# A minibinder against a NADAR domain protein

The binder covers a mixed surface on its target, a NADAR domain-containing protein from the Patescibacteria group. Helices and loops there present aromatic rings alongside lysines, arginines and several acidic residues.

Target sequence: MNNQIGFYEGDFYSLSNFSAHEVVIEGVTYATAEHAYQVLKFSDSAQREKIKGAASAWLAREFGQSKKGRVENFDKIAVIKEIMRAKLLQHEDVRAALIKTGDSIILKNHPGDDGFWGCGADGTGQNVMGKIWMELRNEVAGKI

Starting binder, 63 residues: MTRDEIIEFLAKVEDPEERARLAAEWAEENHEAQGLMPDQLVDAVLRAALVLAGLLGKDDDSP

Predicted starting complex, target first:
């Protein structure tokens, strides 16, 4: 039996892109994983600076709603996985939280979830972010 | 102000920057009583407020 762990509240919130964990990607420091993700959607330097300087992950999300100046063919799954991997490598508490999930199914269970990244309101969503965490959990365990 | 009260208040704030600022202020004052770190509590109240306002779940670009 595999238990399910949602990372919205409790000891697992450090797995959320909105957690207060800086990430360094290619020499650039981002205040949160969400900042990094939203910056990397854009090729326009002014938009990237605006998002990077956002006072919170929530403002980074808001600024990232713009449809102008985006990179073409943005591979959102590959990009977020590399950000999440960097976060794991750079933060012991994130790594400890991920290992603590054991063999459990990891769910993005945030309220209002869209059903692509998370499990959705009825639990039938694709849970892509949870799947990425489970892939990274296997990588940390040395199991490929 | 209780968690439910701040959520209802934030749902009526139209400016996203002001909404985020007010959530952060409330969370900083209340996170110990709520048993959460400030970043978790900001998420809990802002996400709930956006759901209440019908502003979340319409854009799948935010993982």
């Amino acid at each position: 039996m595999n238990n399910q762990i949602g990372f919205y509240e409790g000891d697992f919130y450090s797995l959320s892109n909105f957690s207060a964990h800086e990430v360094v990607i290619e020499g650039v420091t981002y205040a949160t994983a969400e900042h990094a993700y939203q910056v990397l959607k854009f090729s326009d330097s002014a938009q990237r600076e605006k998002i990077k300087g956002a006072a919170s992950a929530w403002l980074a999300r808001e600024f990232g709603q713009s449809k102008k100046g985006r990179v073409e063919n943005f591979d959102k799954i590959a990009v977020i996985k590399e950000i999440m991997r960097a976060k794991l490598l750079q933060h012991e508490d994130v790594r400890a939280a991920l290992i603590k999930t054991g063999d459990s199914i990891i769910l993005k269970n945030h309220p209002g979830d869209d059903g692509f990244w998370g499990c959705g309101a009825d639990g039938t969503g694709q849970n892509v972010m949870g799947k990425i965490w489970m892939e990274l959990r296997n990588e940390v365990a040395g199991k490929i | 102000m209780t968690r439910d009260e701040i959520i209802e208040f934030l749902a009526k704030v139209e400016d996203p920057e002001e909404r985020a600022r007010l959530a952060a202020e409330w969370a900083e004052e209340n996170h110990e009583a709520q048993g959460l770190m400030p970043d978790q509590l900001v998420d809990a109240v802002l996400r709930a407020a956006l759901v209440l306002a019908g502003l979340l779940g319409k854009d799948d670009d935010s993982p």

All structures and outcomes here are computed predictions, not laboratory measurements. Each trial mutates the template, the best design so far, and is compared with it.

## 1. Position 19

Mutating arginine 19 to leucine is predicted to impair binding. In the binder's second helix, arginine only grazes target Glu62, and leucine finds no lasting partner. The contacts do not explain the decline.

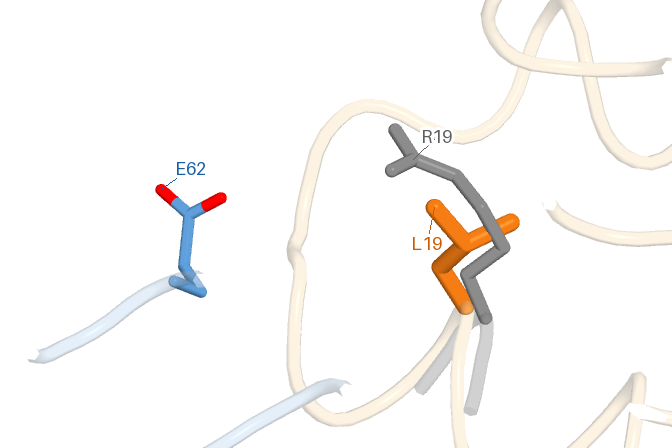
Arginine 19 (gray) to leucine (orange), with target Glu62 (blue). Dashes in these pictures mark polar contacts in a single prediction; the text goes by what most predictions agree on, which may be fewer bonds.

## 2. Position 59

With aspartate 59 to tyrosine, predicted affinity falls. This aspartate in the binder's tail has no stable contact, while tyrosine rests against target Gln65. Binder Asp61 now approaches target Asp114, and their repulsion may outweigh the added packing.

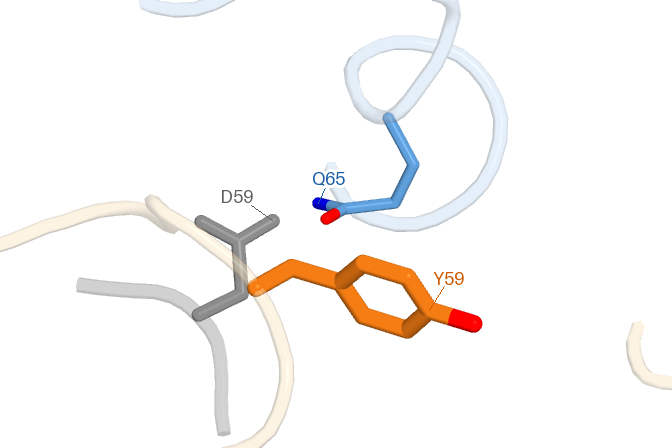
Aspartate 59 to tyrosine, beside target Gln65.

## 3. Positions 16, 40 and 47

Proline 16 to lysine, glutamine 40 to glutamate and arginine 47 to tryptophan together are far inferior by the score. In the template, proline meets target Glu62, glutamine hydrogen-bonds to the target's Gly10 backbone, and arginine lies among aromatic rings. The variant cannot be placed reliably, and no single mutation can be blamed.

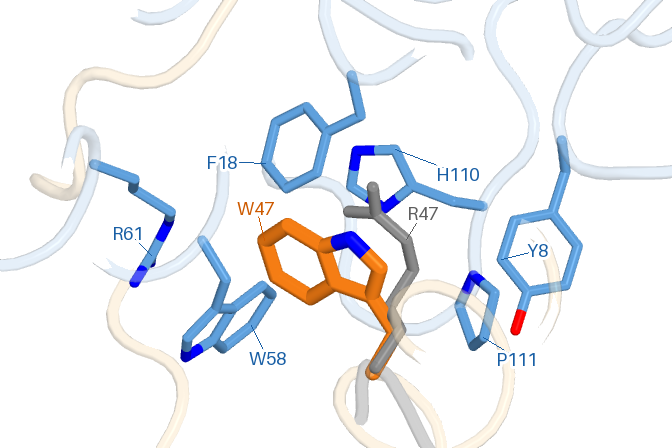
Arginine 47 to tryptophan, with target Tyr8, Trp58, His110 and Pro111.

## 4. Positions 20, 44 and 47

Alanine 20 to valine, alanine 44 to valine and arginine 47 to tryptophan leave predicted affinity about level, so the template stays. The valines reach target Trp58 and Glu9, and tryptophan adds target Phe18 and Arg61 to arginine's partners. Binder Asp39 loses its hold on target Ala20, perhaps offsetting these gains.

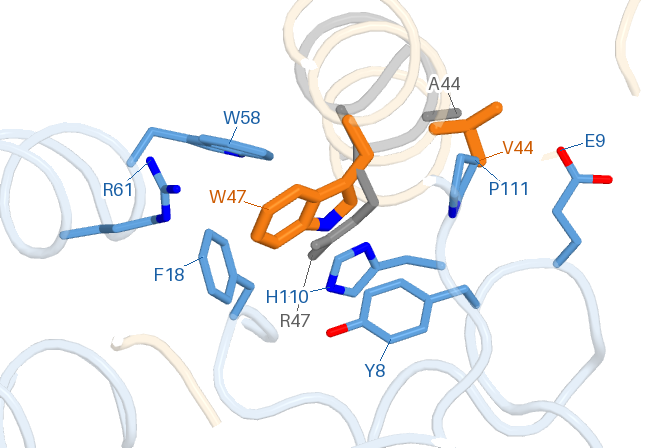
Arginine 47 to tryptophan and alanine 44 to valine, near target Tyr8, Glu9 and Trp58.

## 5. Position 40

Changing glutamine 40 to leucine is predicted to impair binding severely. No dependable binding mode remains. Leucine cannot reproduce the hydrogen bond from the binder's third helix to the target's Gly10 backbone, suggesting that this polar contact helps position the helix.

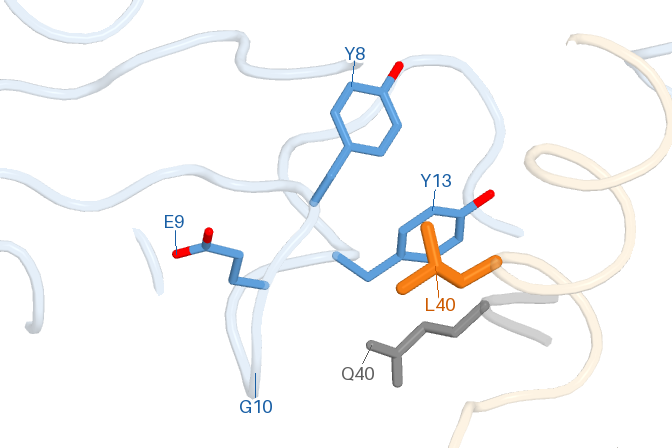
Glutamine 40 to leucine, near target Gly10 and Tyr13.

## 6. Positions 20, 44 and 62

With alanine 20 to tryptophan, alanine 44 to isoleucine and serine 62 to aspartate, predicted affinity rises, and all three enter the template. The alanines scarcely reach the target, whereas tryptophan covers its Ala55, Ser56, Trp58 and Leu59, and isoleucine meets its Tyr8. Aspartate trades serine's hydrogen bonds to target Glu34 and Lys108 for others to Gln38, Gln65 and Trp117, plus a salt bridge to Lys41. Both burial and charge pairing may help, but their shares cannot be separated.

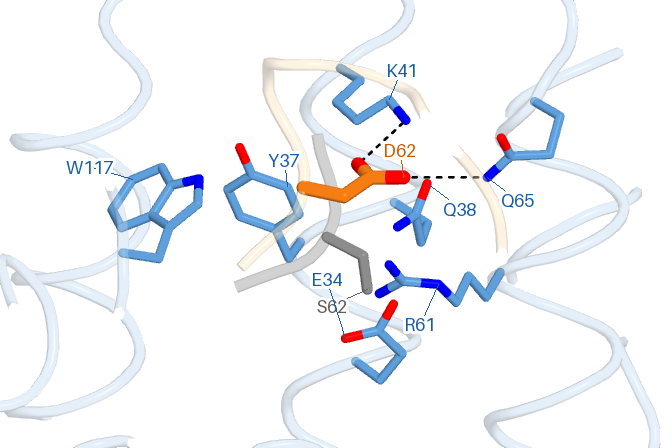
Serine 62 to aspartate, among target Glu34, Gln38, Lys41 and Gln65.

## 7. Positions 39, 43 and 61

Combining aspartate 39 to tryptophan, aspartate 43 to tryptophan and aspartate 61 to leucine makes predicted affinity fall sharply. Hydrogen bonds to target Ala20, Tyr8 and Tyr13 disappear, as do residue 61's salt bridges to target Arg70 and Lys76. The binder shifts, and its new hydrophobic packing apparently cannot replace these polar contacts.

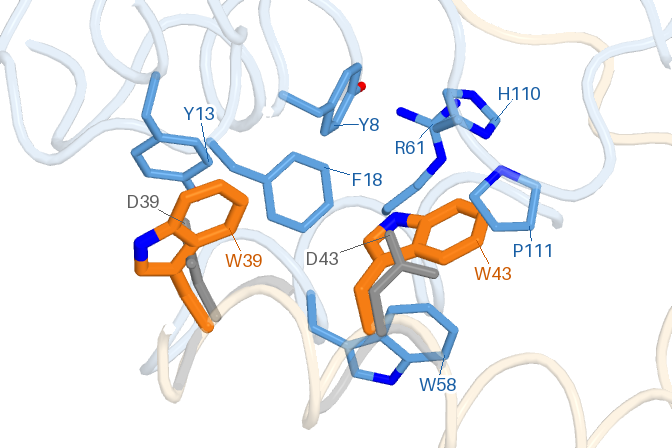
Aspartates 43 and 39 to tryptophan near target Tyr8, Tyr13 and Trp58, with the old binder overlaid on the new pose.

## 8. Position 47

Arginine 47 to serine is far inferior by the score. Arginine stretches across target Tyr8, Trp58, His110 and Pro111, while serine offers only a hydrogen bond to His110. Since tryptophan is tolerated in trial 4's combination, reach probably matters more here than charge.

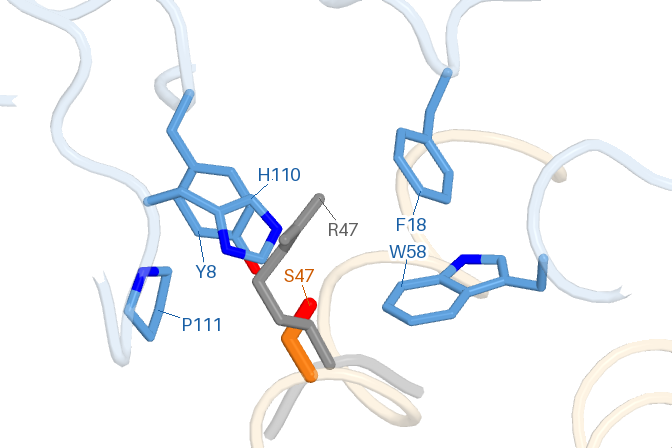
Arginine 47 to serine, among target Tyr8, Trp58, His110 and Pro111.

## 9. Position 17

Mutating glutamate 17 to tyrosine makes little difference to predicted affinity and is not retained. Both side chains lean on target Leu59, and the ring finds no additional partner.

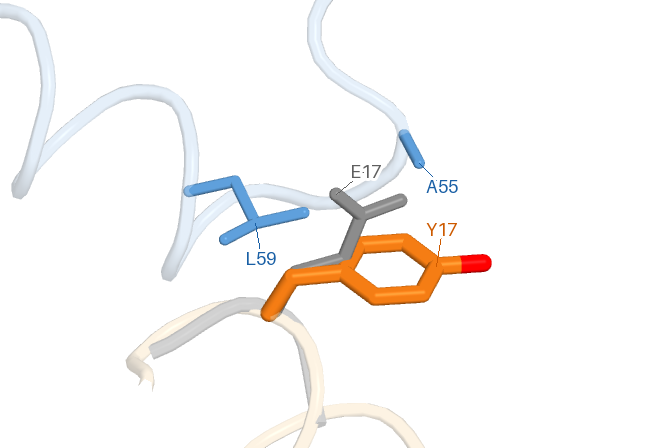
Glutamate 17 to tyrosine, beside target Ala55 and Leu59.

## 10. Position 43

With aspartate 43 to methionine, predicted affinity falls steeply. Methionine still touches target Tyr8 and Tyr13 but loses the hydrogen bonds to both, and binder Asp39 releases target Ala20. These tyrosines seem to need a polar partner as well as packing.

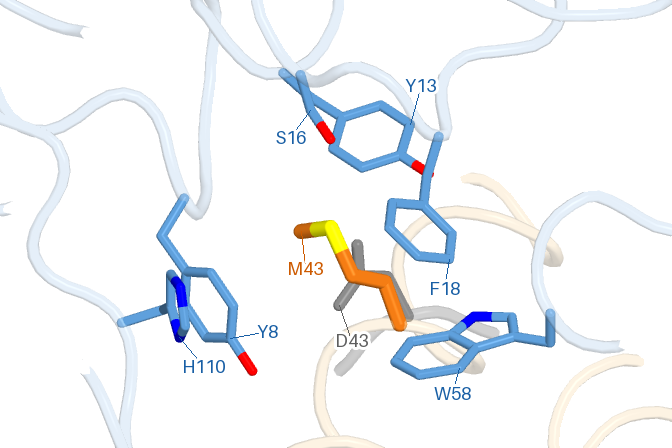
Aspartate 43 to methionine, among target Tyr8, Tyr13, Phe18 and Trp58.

## 11. Position 40

Glutamine 40 to asparagine is superior by the score and joins the template. Asparagine keeps the contacts with target Gly10 and Tyr13 and adds a hydrogen bond to the Tyr8 backbone, while binder Leu36 reaches target Glu9. An amide one methylene shorter appears to fit this target loop more closely, preserving the bonding ability that leucine lacks.

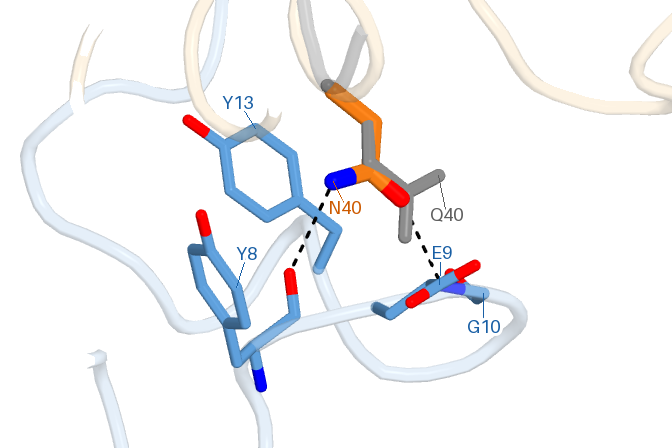
Glutamine 40 to asparagine, beside target Tyr8, Gly10 and Tyr13.

## 12. Positions 17, 36 and 62

Together, glutamate 17 to histidine, leucine 36 to methionine and aspartate 62 to valine are predicted to impair binding greatly. Histidine stays on target Leu59, but methionine leaves target Glu9. Valine gains target Phe18 while forfeiting the bonds to Gln38, Gln65 and Lys41. That polar loss is a plausible cause, though it is not isolated.

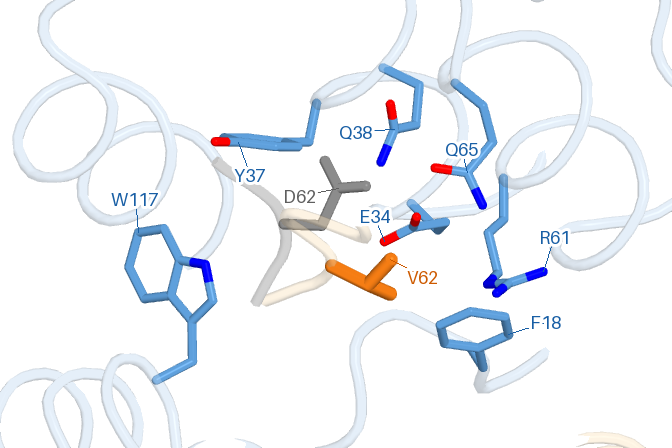
Aspartate 62 to valine, among target Phe18, Gln38, Arg61 and Gln65.

## 13. Positions 42, 44 and 50

The variant carrying valine 42 to methionine, isoleucine 44 to tryptophan and leucine 50 to methionine is far inferior by the score. The methionines meet target Trp58 much as their predecessors do. Tryptophan reaches target His110 and Pro111, while binder positions 3, 36 and 44 all lose target Glu9. The large ring may unsettle this edge of the interface.

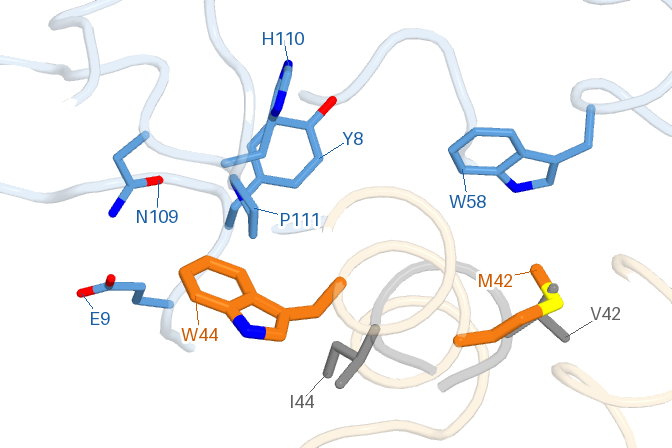
Isoleucine 44 to tryptophan and valine 42 to methionine, near target Tyr8, Glu9, Trp58 and His110.

## 14. Positions 44, 56 and 62

After isoleucine 44 to leucine, leucine 56 to methionine and aspartate 62 to tryptophan, predicted affinity falls. The first two preserve contacts with target Tyr8, Glu9 and Gly112. Tryptophan gains target Phe18 and Trp58 but abandons Gln38, Gln65 and Lys41, again suggesting that packing substitutes poorly for aspartate's bonds.

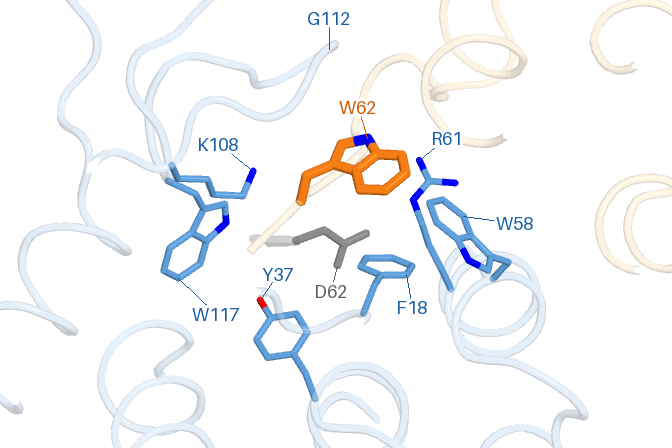
Aspartate 62 to tryptophan, near target Phe18, Trp58 and Arg61.

## 15. Positions 16, 51 and 59

Proline 16 to valine, valine 51 to leucine and aspartate 59 to leucine are jointly predicted to impair binding severely. In the template, the first two touch target Glu62 and Pro111, and Asp59 by now forms salt bridges with target Lys67 and Arg70. The variant's placement is too uncertain to show which change matters.

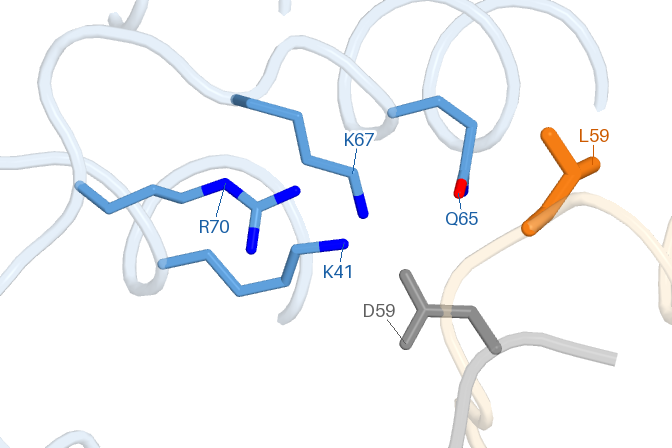
Aspartate 59 to leucine, near target Lys67 and Arg70.

## 16. Positions 3, 36 and 58

With arginine 3 to alanine, leucine 36 to alanine and lysine 58 to arginine, predicted affinity falls sharply. No trustworthy complex emerges. The template's Arg3 and Leu36 both engage target Glu9, by a salt bridge and packing respectively, whereas its Lys58 has no regular partner. The truncations are therefore the likelier cause.

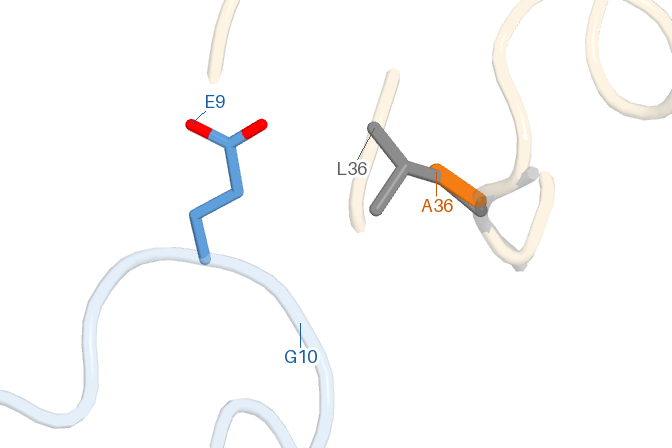
Leucine 36 to alanine near target Glu9 and Gly10, with the variant overlaid on the template's pose.

## 17. Position 59

Aspartate 59 to asparagine is about equal by the score, and the template stands. The salt bridges to target Lys67 and Arg70 vanish, while binder Asp60 gains contacts with target Asp114 and Phe116. The tail may compensate by rearranging, so lost charge alone is unlikely to explain trial 15.

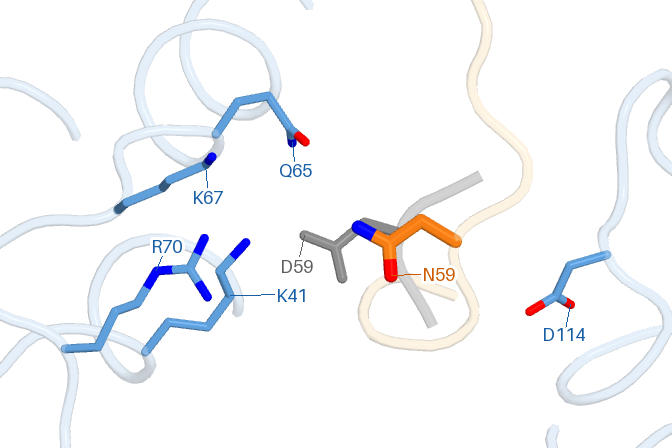
Aspartate 59 to asparagine, near target Lys67, Arg70 and Asp114.

## 18. Position 63

Changing proline 63 to serine leaves predicted affinity essentially unchanged, and proline is kept. Packing against target Tyr37, Ile80 and Trp117 gives way to hydrogen bonds with target Asn17, Glu34 and Lys108. Binder Asp62 also loses target Gln38 and Lys41, so gains and losses seem to balance.

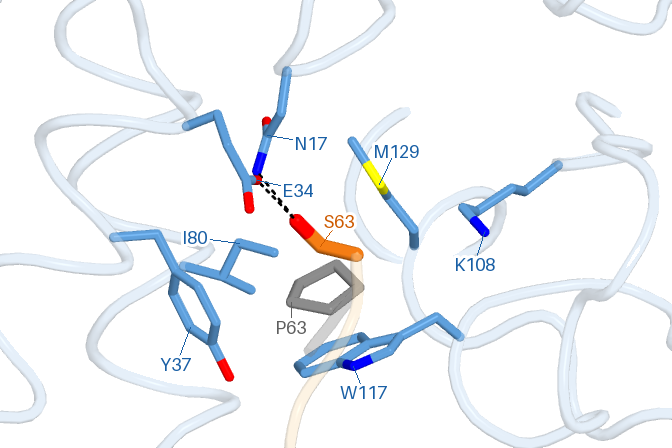
Proline 63 to serine, among target Asn17, Glu34, Tyr37 and Trp117.

## The final design and what the target favors

The best design is the template from trial 11, far superior to the start by the score and with a confidently predicted interface. It carries alanine 20 to tryptophan, glutamine 40 to asparagine, alanine 44 to isoleucine and serine 62 to aspartate.

Final sequence: MTRDEIIEFLAKVEDPEERWRLAAEWAEENHEAQGLMPDNLVDIVLRAALVLAGLLGKDDDDP

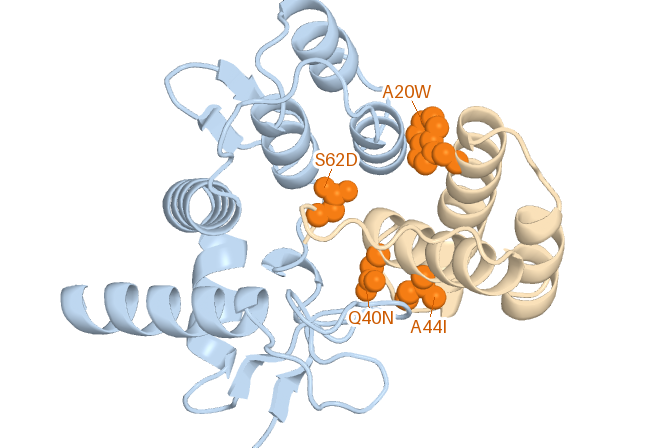
The final complex, with the target pale blue, the binder pale orange and the mutated side chains as orange spheres.

The clearest predicted preferences lie in the binder's third helix: a short amide at 40 for the target's loop backbone, aspartate at 43 for its tyrosines, and a large side chain at 47 to span its rings. On evidence from combined mutations, the predictions also favor tryptophan at 20, a moderately sized aliphatic residue at 44, aspartate at 62, and keeping binder Arg3 and Leu36 beside target Glu9.

Binder positions 17, 59 and 63 allow some variation. The predictions disfavor shrinking residue 47 and placing hydrophobic side chains at 40, 43 and probably 62, where extra packing does not appear to repay lost polar bonds.